Client: The target is a DUF3343 domain-containing protein from Treponema pedis: MNTEVFAIFSFSSSHYAIAAEIAVKGKEEARLIPLPPEISAGCGLVLRVKEDAVKNTAELLNGAEIPYEEIYKLTVENKKRIAEKYDLL

The starting nanobody, numbered sequentially along its chain, is: QVQLVESGGGLVQAGGSLRLSCGASGTDISDYGMGWYRQASGKQRELVASITSYGNTYYADSVKGRFTISRDNAKNTVYLQMNSLKPEDTAVYYCKAWILRGSSYEEYWGQGTQVTVSS

The predicted pose of the binder on its target:
Amino acid sequence: MNTEVFAIFSFSSSHYAIAAEIAVKGKEEARLIPLPPEISAGCGLVLRVKEDAVKNTAELLNGAEIPYEEIYKLTVENKKRIAEKYDLL
Amino acid sequence: QVQLVESGGGLVQAGGSLRLSCGASGTDISDYGMGWYRQASGKQRELVASITSYGNTYYADSVKGRFTISRDNAKNTVYLQMNSLKPEDTAVYYCKAWILRGSSYEEYWGQGTQVTVSS
């Protein structure tokens, strides 16, 4: 059984999500994915990164003046997903 | 308490170079993102360059190829090497440090150092 843990950055618009993917491209492994329903019933794009990339990604986005709303921890185990708000440190 | 002090500003002729320094105290900047901003008289403050705690850099288009940001964590200092200076680079330059704590950023600003580029 494999457990994978990701971090999800949410944004107020798809414009910011796309800008965020561009800002981290080539620096961190990142993907735009649809907003997981475990986080919200809404629609939109979020940026998914590996858990160990959260700090660098947050710093990259802040350093490029790309605002994000929330960071979530997304745990994937046996095709089941659990999302919870992420606190650094 | 984080405190940032900029230095190295001054008057320089167009085409010249300056190196700005931002010395930090009250914390170890190795965990912080760092950046340089500038504000020309009558204009909004704008990002010039930034560097993450992992060393990734970002530059405004107006300074790419001319300015270089770097950090020396052992000296608790961040630098901005400014080459090929233009009169348009005239501004007060500010150092910023930031760190993500919980769901919000803590950020700190220096007092600024004046850079004046004469033609």
């Amino acid at each position: 059984m494999n457990t994978e843990v990701f971090a999800i950055f949410s944004f107020s618009s798809s414009h910011y999500a796309i800008a965020a993917e561009i800002a981290v491209k080539g620096k961190e492994e990142a993907r735009l994915i649809p907003l997981p329903p475990e986080i919200s019933a809404g629609c939109g794009l979020v940026l998914r990164v590996k858990e160990d990339a959260v700090k660098n990604t947050a710093e990259l986005l802040n350093g490029a003046e790309i605002p994000y709303e929330e960071i979530y921890k997304l745990t994937v185990e046996n095709k089941k997903r659990i999302a919870e708000k992420y606190d650094l440190l | 308490q984080v405190q940032l002090v900029e230095s190295g500003g001054g008057l320089v002729q167009a085409g010249g170079s300056l190196r700005l320094s931002c010395g930090a105290s009250g914390t170890d900047i190795s965990d912080y993102g760092m950046g340089w901003y500038r504000q020309a008289s009558g204009k909004q403050r704008e990002l010039v360059a930034s560097i993450t705690s992992y060393g990734n850099t970002y530059y405004a288009d107006s300074v790419k190829g001319r300015f270089t940001i770097s950090r020396d964590n052992a000296k608790n200092t961040v630098y901005l090497q400014m080459n090929s200076l233009k009169p348009e680079d005239t501004a007060v330059y500010y150092c910023k440090a930031w760190i993500l704590r919980g769901s919000s950023y803590e950020e700190y600003w220096g007092q600024g150092t004046q850079v004046t580029v004469s033609s």

Consultant: All structures and binding effects discussed here are computed predictions, not experimental measurements.

Client: What do the binder swaps G33A and Y54I do?

Consultant: They are predicted to strengthen binding greatly. In CDR1, Ala33 rests against target Glu59, which glycine only grazed. In CDR2, Ile54 keeps tyrosine's contact with target Asn56 but leaves target Lys55. The added methyl at 33 may fill a gap, though neither swap is isolated. This variant becomes the parent sequence.

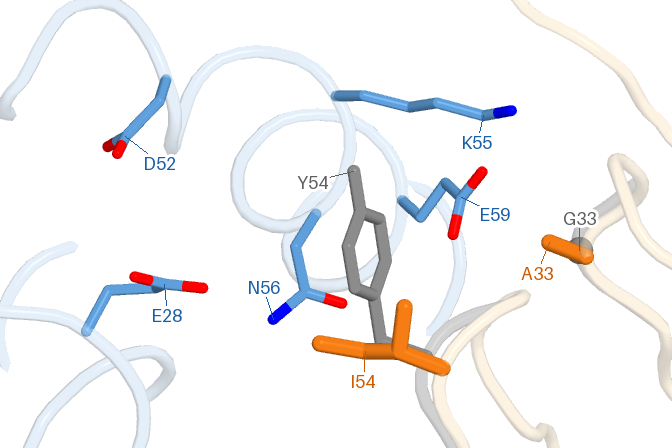
G33A and Y54I near target Lys55, Asn56 and Glu59, with old side chains gray, new ones orange and target residues blue. Each close-up shows one of several predicted models, with close polar atoms joined by dashes; the text counts only contacts that most of the models share.

Client: What about S53G, I54V and N56G in CDR2?

Consultant: Predicted binding is much weaker, with no reliable placement on the target. In the parent sequence, Ser53 hydrogen-bonds to target Glu59, Ile54 touches target Asn56, and the binder's own Asn56 hydrogen-bonds to that same residue. Trimming these side chains may sacrifice contacts and loosen the loop.

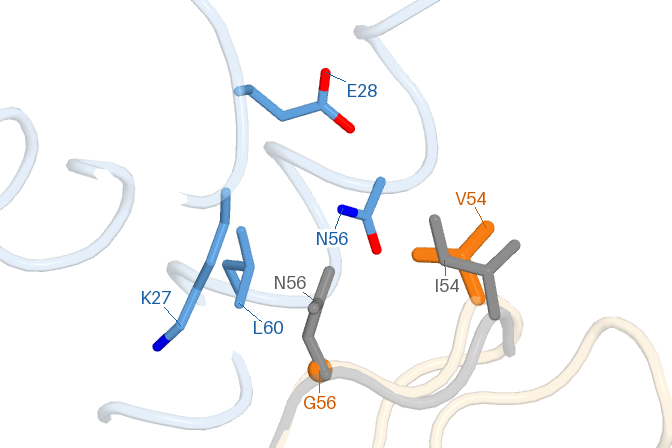
N56G and I54V overlaid on the parent pose, near target Lys27, Asn56 and Leu60.

Client: And A33S, Y58N and Y105Q?

Consultant: Predicted affinity decreases sharply, and the new contacts are uncertain. The swaps replace Ala33 against target Glu59, Tyr58 against target Ala64, and CDR3's Tyr105 against target Ala58, Asn62 and Tyr68. Polar replacements probably reproduce that packing poorly.

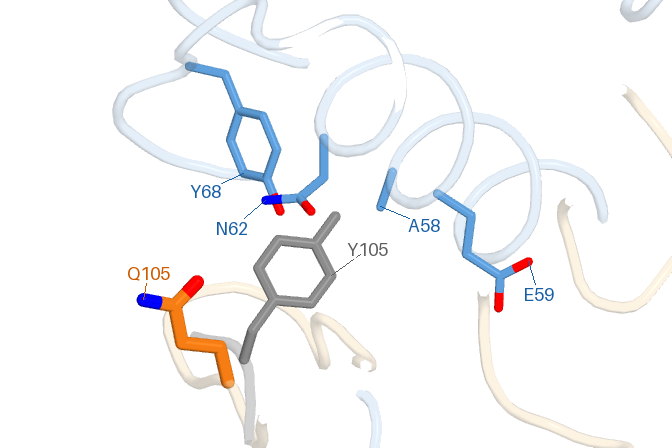
Y105Q overlaid on the parent pose, near target Ala58, Asn62 and Tyr68.

Client: How do S50E, S53E and N56Q fare?

Consultant: This variant is expected to be a far weaker binder and has no dependable pose. The parent's Ser50 hydrogen-bonds to the target's Gly63 backbone, and Ser53 to its Glu59. Longer side chains may disrupt these close CDR2 contacts, and Glu53 could repel target Glu59.

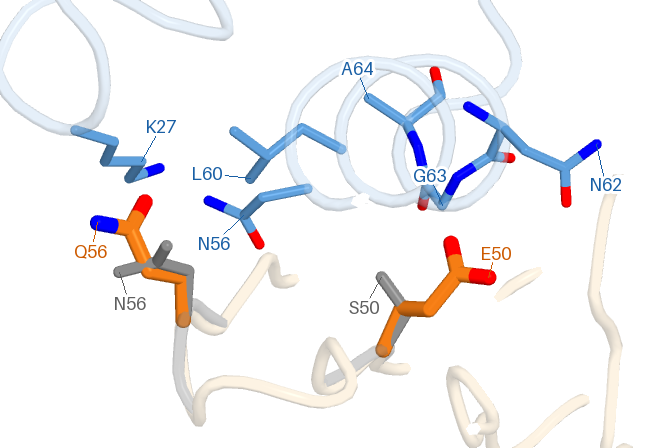
N56Q and S50E superimposed on the parent pose, near target Lys27, Asn56 and Gly63.

Client: What happens with W98I alone?

Consultant: The modelled interface deteriorates severely, leaving the binder's position unresolved. Trp98 in CDR3 lies against target Asn62 and Gly63. Glycine leaves the helix backbone exposed, and a broad ring probably covers it better than isoleucine can.

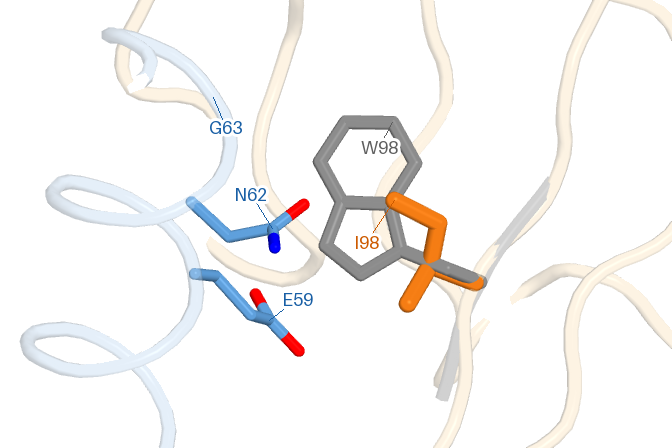
W98I overlaid on the parent pose, near target Glu59, Asn62 and Gly63.

Client: And T52D?

Consultant: It is predicted to weaken binding greatly, with no trustworthy pose. Thr52 in CDR2 hydrogen-bonds to target Asn56 and nestles against target Glu59 and Leu60. Aspartate lacks threonine's methyl and would put negative charge beside that glutamate; either could hurt.

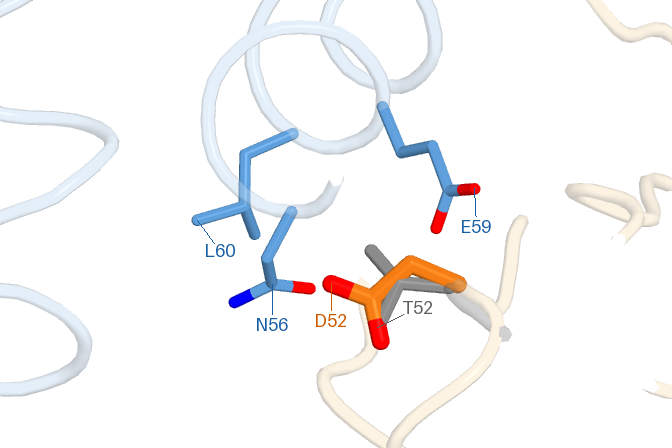
T52D placed on the parent pose, near target Asn56, Glu59 and Leu60.

Client: What about S53R with L100I?

Consultant: Predicted binding is far weaker, and the docking is uncertain. Arginine might complement target Glu59 in charge, but it replaces Ser53's short hydrogen-bonding side chain. In CDR3, isoleucine's different branching may disturb Leu100's fit against target Leu88. Either swap could be responsible.

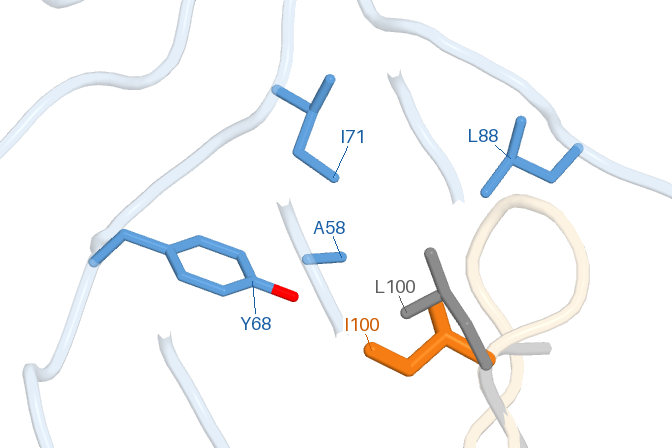
L100I overlaid on the parent pose, near target Ala58, Tyr68 and Leu88.

Client: How about A33S, N56G and K96D?

Consultant: Predicted affinity decreases steeply, with no clear bound arrangement. Gly56 removes a side chain that meets target Lys27 and Asn56, Ser33 makes a packing position polar, and Asp96 reverses a CDR3 charge near target Asn62. Their effects cannot be separated.

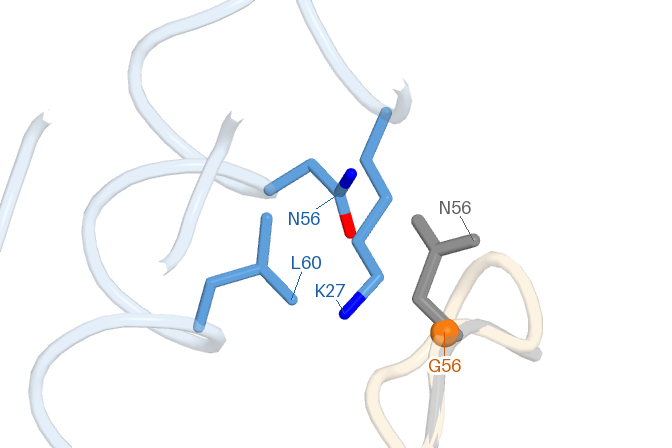
N56G superimposed on the parent pose, near target Lys27, Asn56 and Leu60.

Client: And T52K with Y105L?

Consultant: The modelled interface deteriorates greatly, and no pose is convincing. Lysine may be too long for Thr52's place among target Asn56, Glu59 and Leu60, while Leu105 gives up the ring lying against target Ala58, Asn62 and Tyr68.

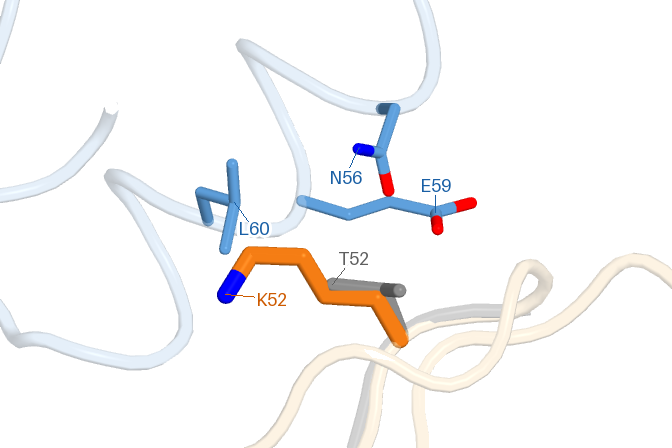
T52K overlaid on the parent pose, near target Asn56, Glu59 and Leu60.

Client: What do N56D, G102R and Y105F do?

Consultant: Predicted affinity increases, and all three enter the parent sequence. Phe105 retains the ring's packing without tyrosine's hydrogen bonds to target Ala58 and Tyr68, suggesting those are dispensable. Asp56 keeps the hydrogen bond to target Asn56 and may complement target Lys27, although target Glu28 puts a like charge nearby. Arg102 in CDR3 only brushes target Tyr86 and Leu89. The contacts do not single out a cause.

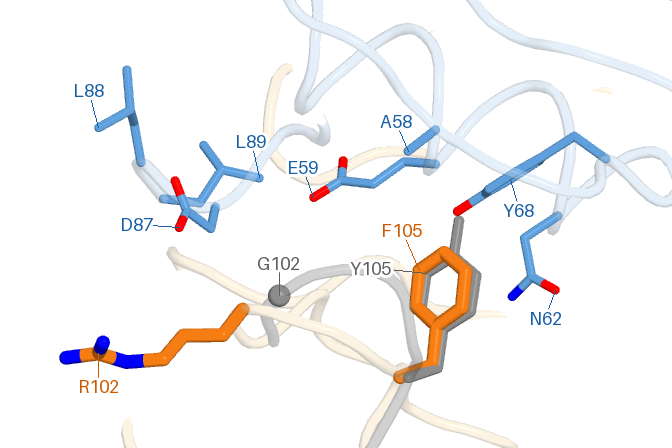
Y105F and G102R near target Ala58, Asn62, Tyr68 and Leu89.

Client: What about I54L and F105H?

Consultant: This variant is expected to be a much weaker binder, with an unsettled pose. Leu54 reshapes the side chain beside target Asn56, while His105 offers a smaller, more polar ring to target Ala58, Asn62 and Tyr68. Either may spoil the fit.

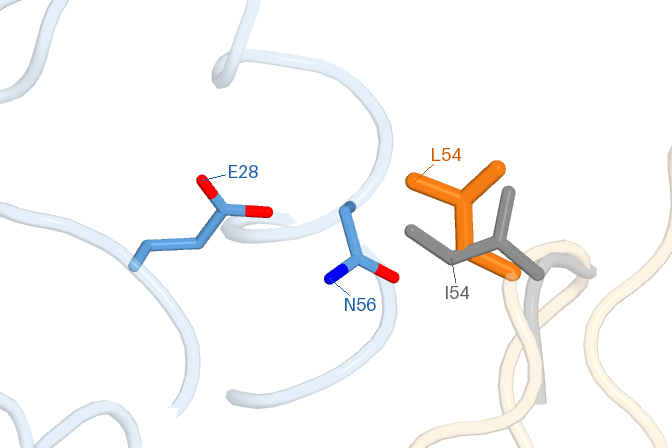
I54L placed on the parent pose, near target Glu28 and Asn56.

Client: And S50R alone?

Consultant: Predicted binding is much weaker, and the binder cannot be placed reliably. Ser50 sits close enough to hydrogen-bond to the target's Gly63 backbone, so arginine probably lacks room. Crowding would also fit the earlier variant containing S50E.

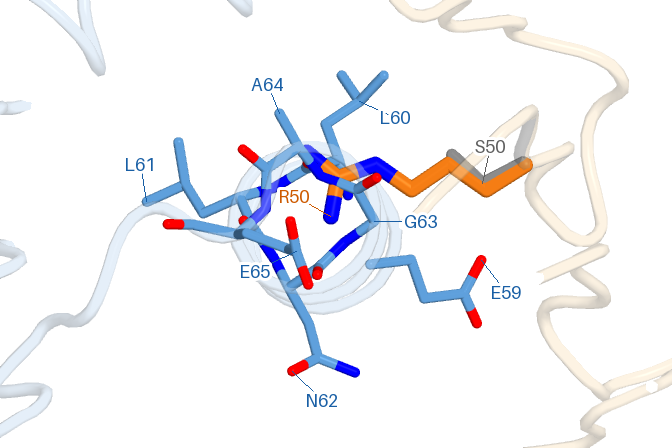
S50R overlaid on the parent pose, near target Asn62, Gly63 and Ala64.

Client: How does F105T fare?

Consultant: It is predicted to weaken binding. Phe105 lies against target Ala58, Asn62 and Tyr68, whereas threonine only skims that asparagine. Binder Leu100 picks up contact with target Ala58, but apparently cannot make up for the missing ring.

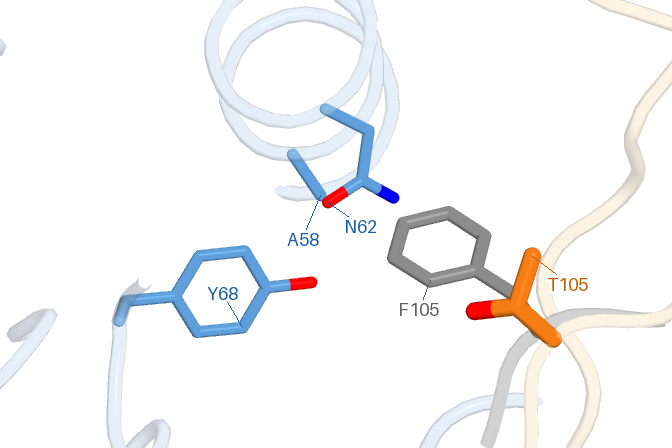
F105T near target Ala58, Asn62 and Tyr68.

Client: What about Y58I?

Consultant: The modelled interface improves, and Ile58 joins the parent sequence. This CDR2 position trades tyrosine's contact with target Ala64 for packing against target Ala23 and Leu60, a nonpolar patch that plausibly suits a compact, branched side chain. Binder Lys96 also gains a hydrogen bond to target Asn62.

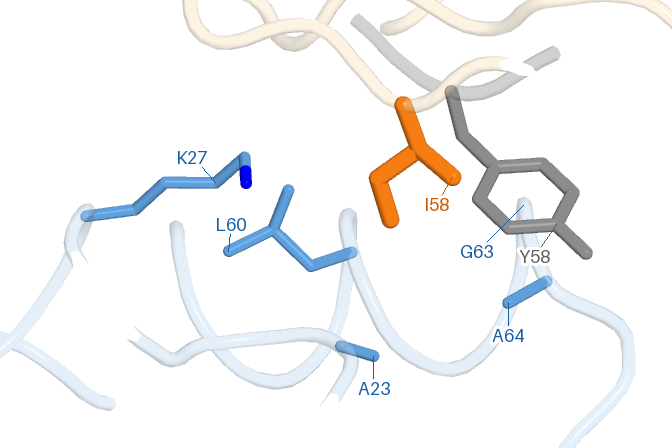
Y58I near target Ala23, Leu60 and Ala64.

Client: And T52Q?

Consultant: Predicted affinity decreases greatly, with no credible pose. Glutamine is neutral and can hydrogen-bond, so charge alone is unlikely to explain the losses at position 52. Threonine's compact pairing of hydroxyl and methyl probably fits target Asn56, Glu59 and Leu60 especially well.

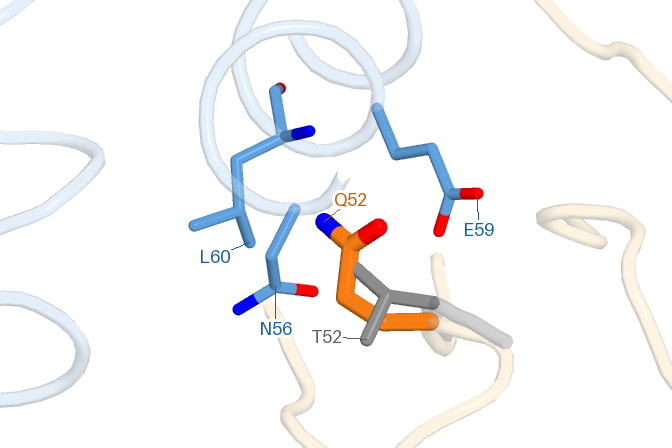
T52Q superimposed on the parent pose, near target Asn56, Glu59 and Leu60.

Client: What do I58R and W98E do?

Consultant: Predicted binding is weaker. Arg58 contacts target Ala64 instead of Ala23 and Leu60. Glu98 hydrogen-bonds to target Asn62 but loses tryptophan's packing and its bond to the target's Glu59 backbone. Binder framework residues Tyr37 and Leu47 also lose contact with target Gly63. Reduced packing is a likely cause, though neither swap is isolated.

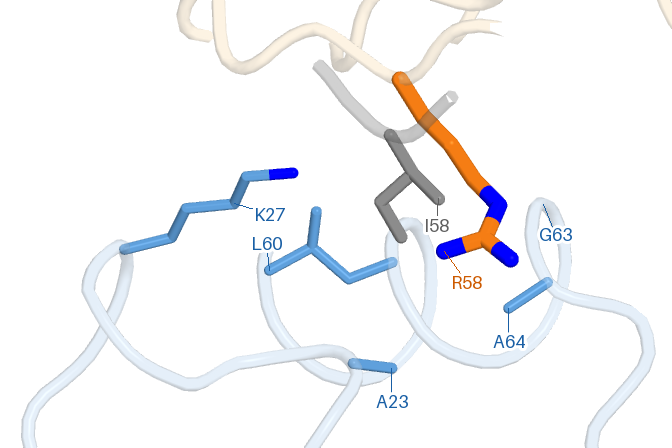
I58R near target Ala23, Leu60 and Ala64.

Client: Which design comes out best overall?

Consultant: The one carrying G33A, Y54I, N56D, Y58I, G102R and Y105F, which is expected to be a far stronger binder than the starting nanobody: QVQLVESGGGLVQAGGSLRLSCGASGTDISDYAMGWYRQASGKQRELVASITSIGDTIYADSVKGRFTISRDNAKNTVYLQMNSLKPEDTAVYYCKAWILRRSSFEEYWGQGTQVTVSS

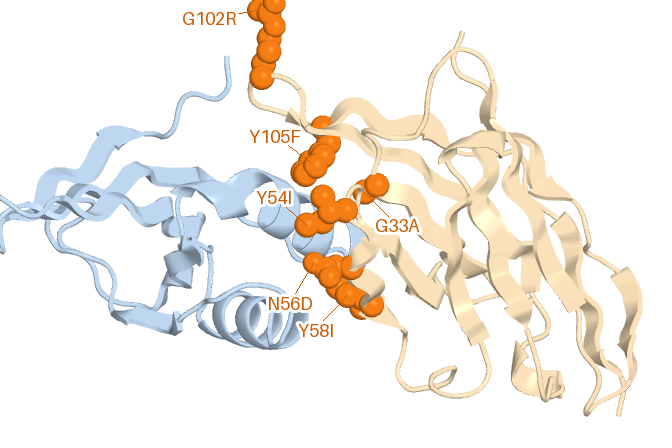
The whole final complex, with the target pale blue, the binder pale orange and side chains that differ from the start as orange spheres.

Client: So what does this target want from a binder?

Consultant: The predictions favor a close fit along the target's helix from Asn56 to Ala64. On the binder, single swaps support compact Thr52, broad aromatic rings at Trp98 and Phe105, and branched, nonpolar Ile58 against target Ala23 and Leu60. They also favor keeping Ser50 small.

Binder Ala33 and Ser53 meet target Glu59, Ile54 and Asp56 meet target Asn56, and Leu100 and Arg102 reach the target's tail, but their support comes only from combined swaps. In the final model, binder Lys96 and Glu107 hydrogen-bond to target Asn62, framework Tyr37 bonds to the target's Gly63 backbone, and framework Arg45 forms a salt bridge with target Glu65.

The predictions argue against long, charged side chains at binder position 50, longer or charged ones at 52, and losing the rings at 98 or 105. More tentatively, they disfavor replacing Ser53 or introducing glycines into CDR2.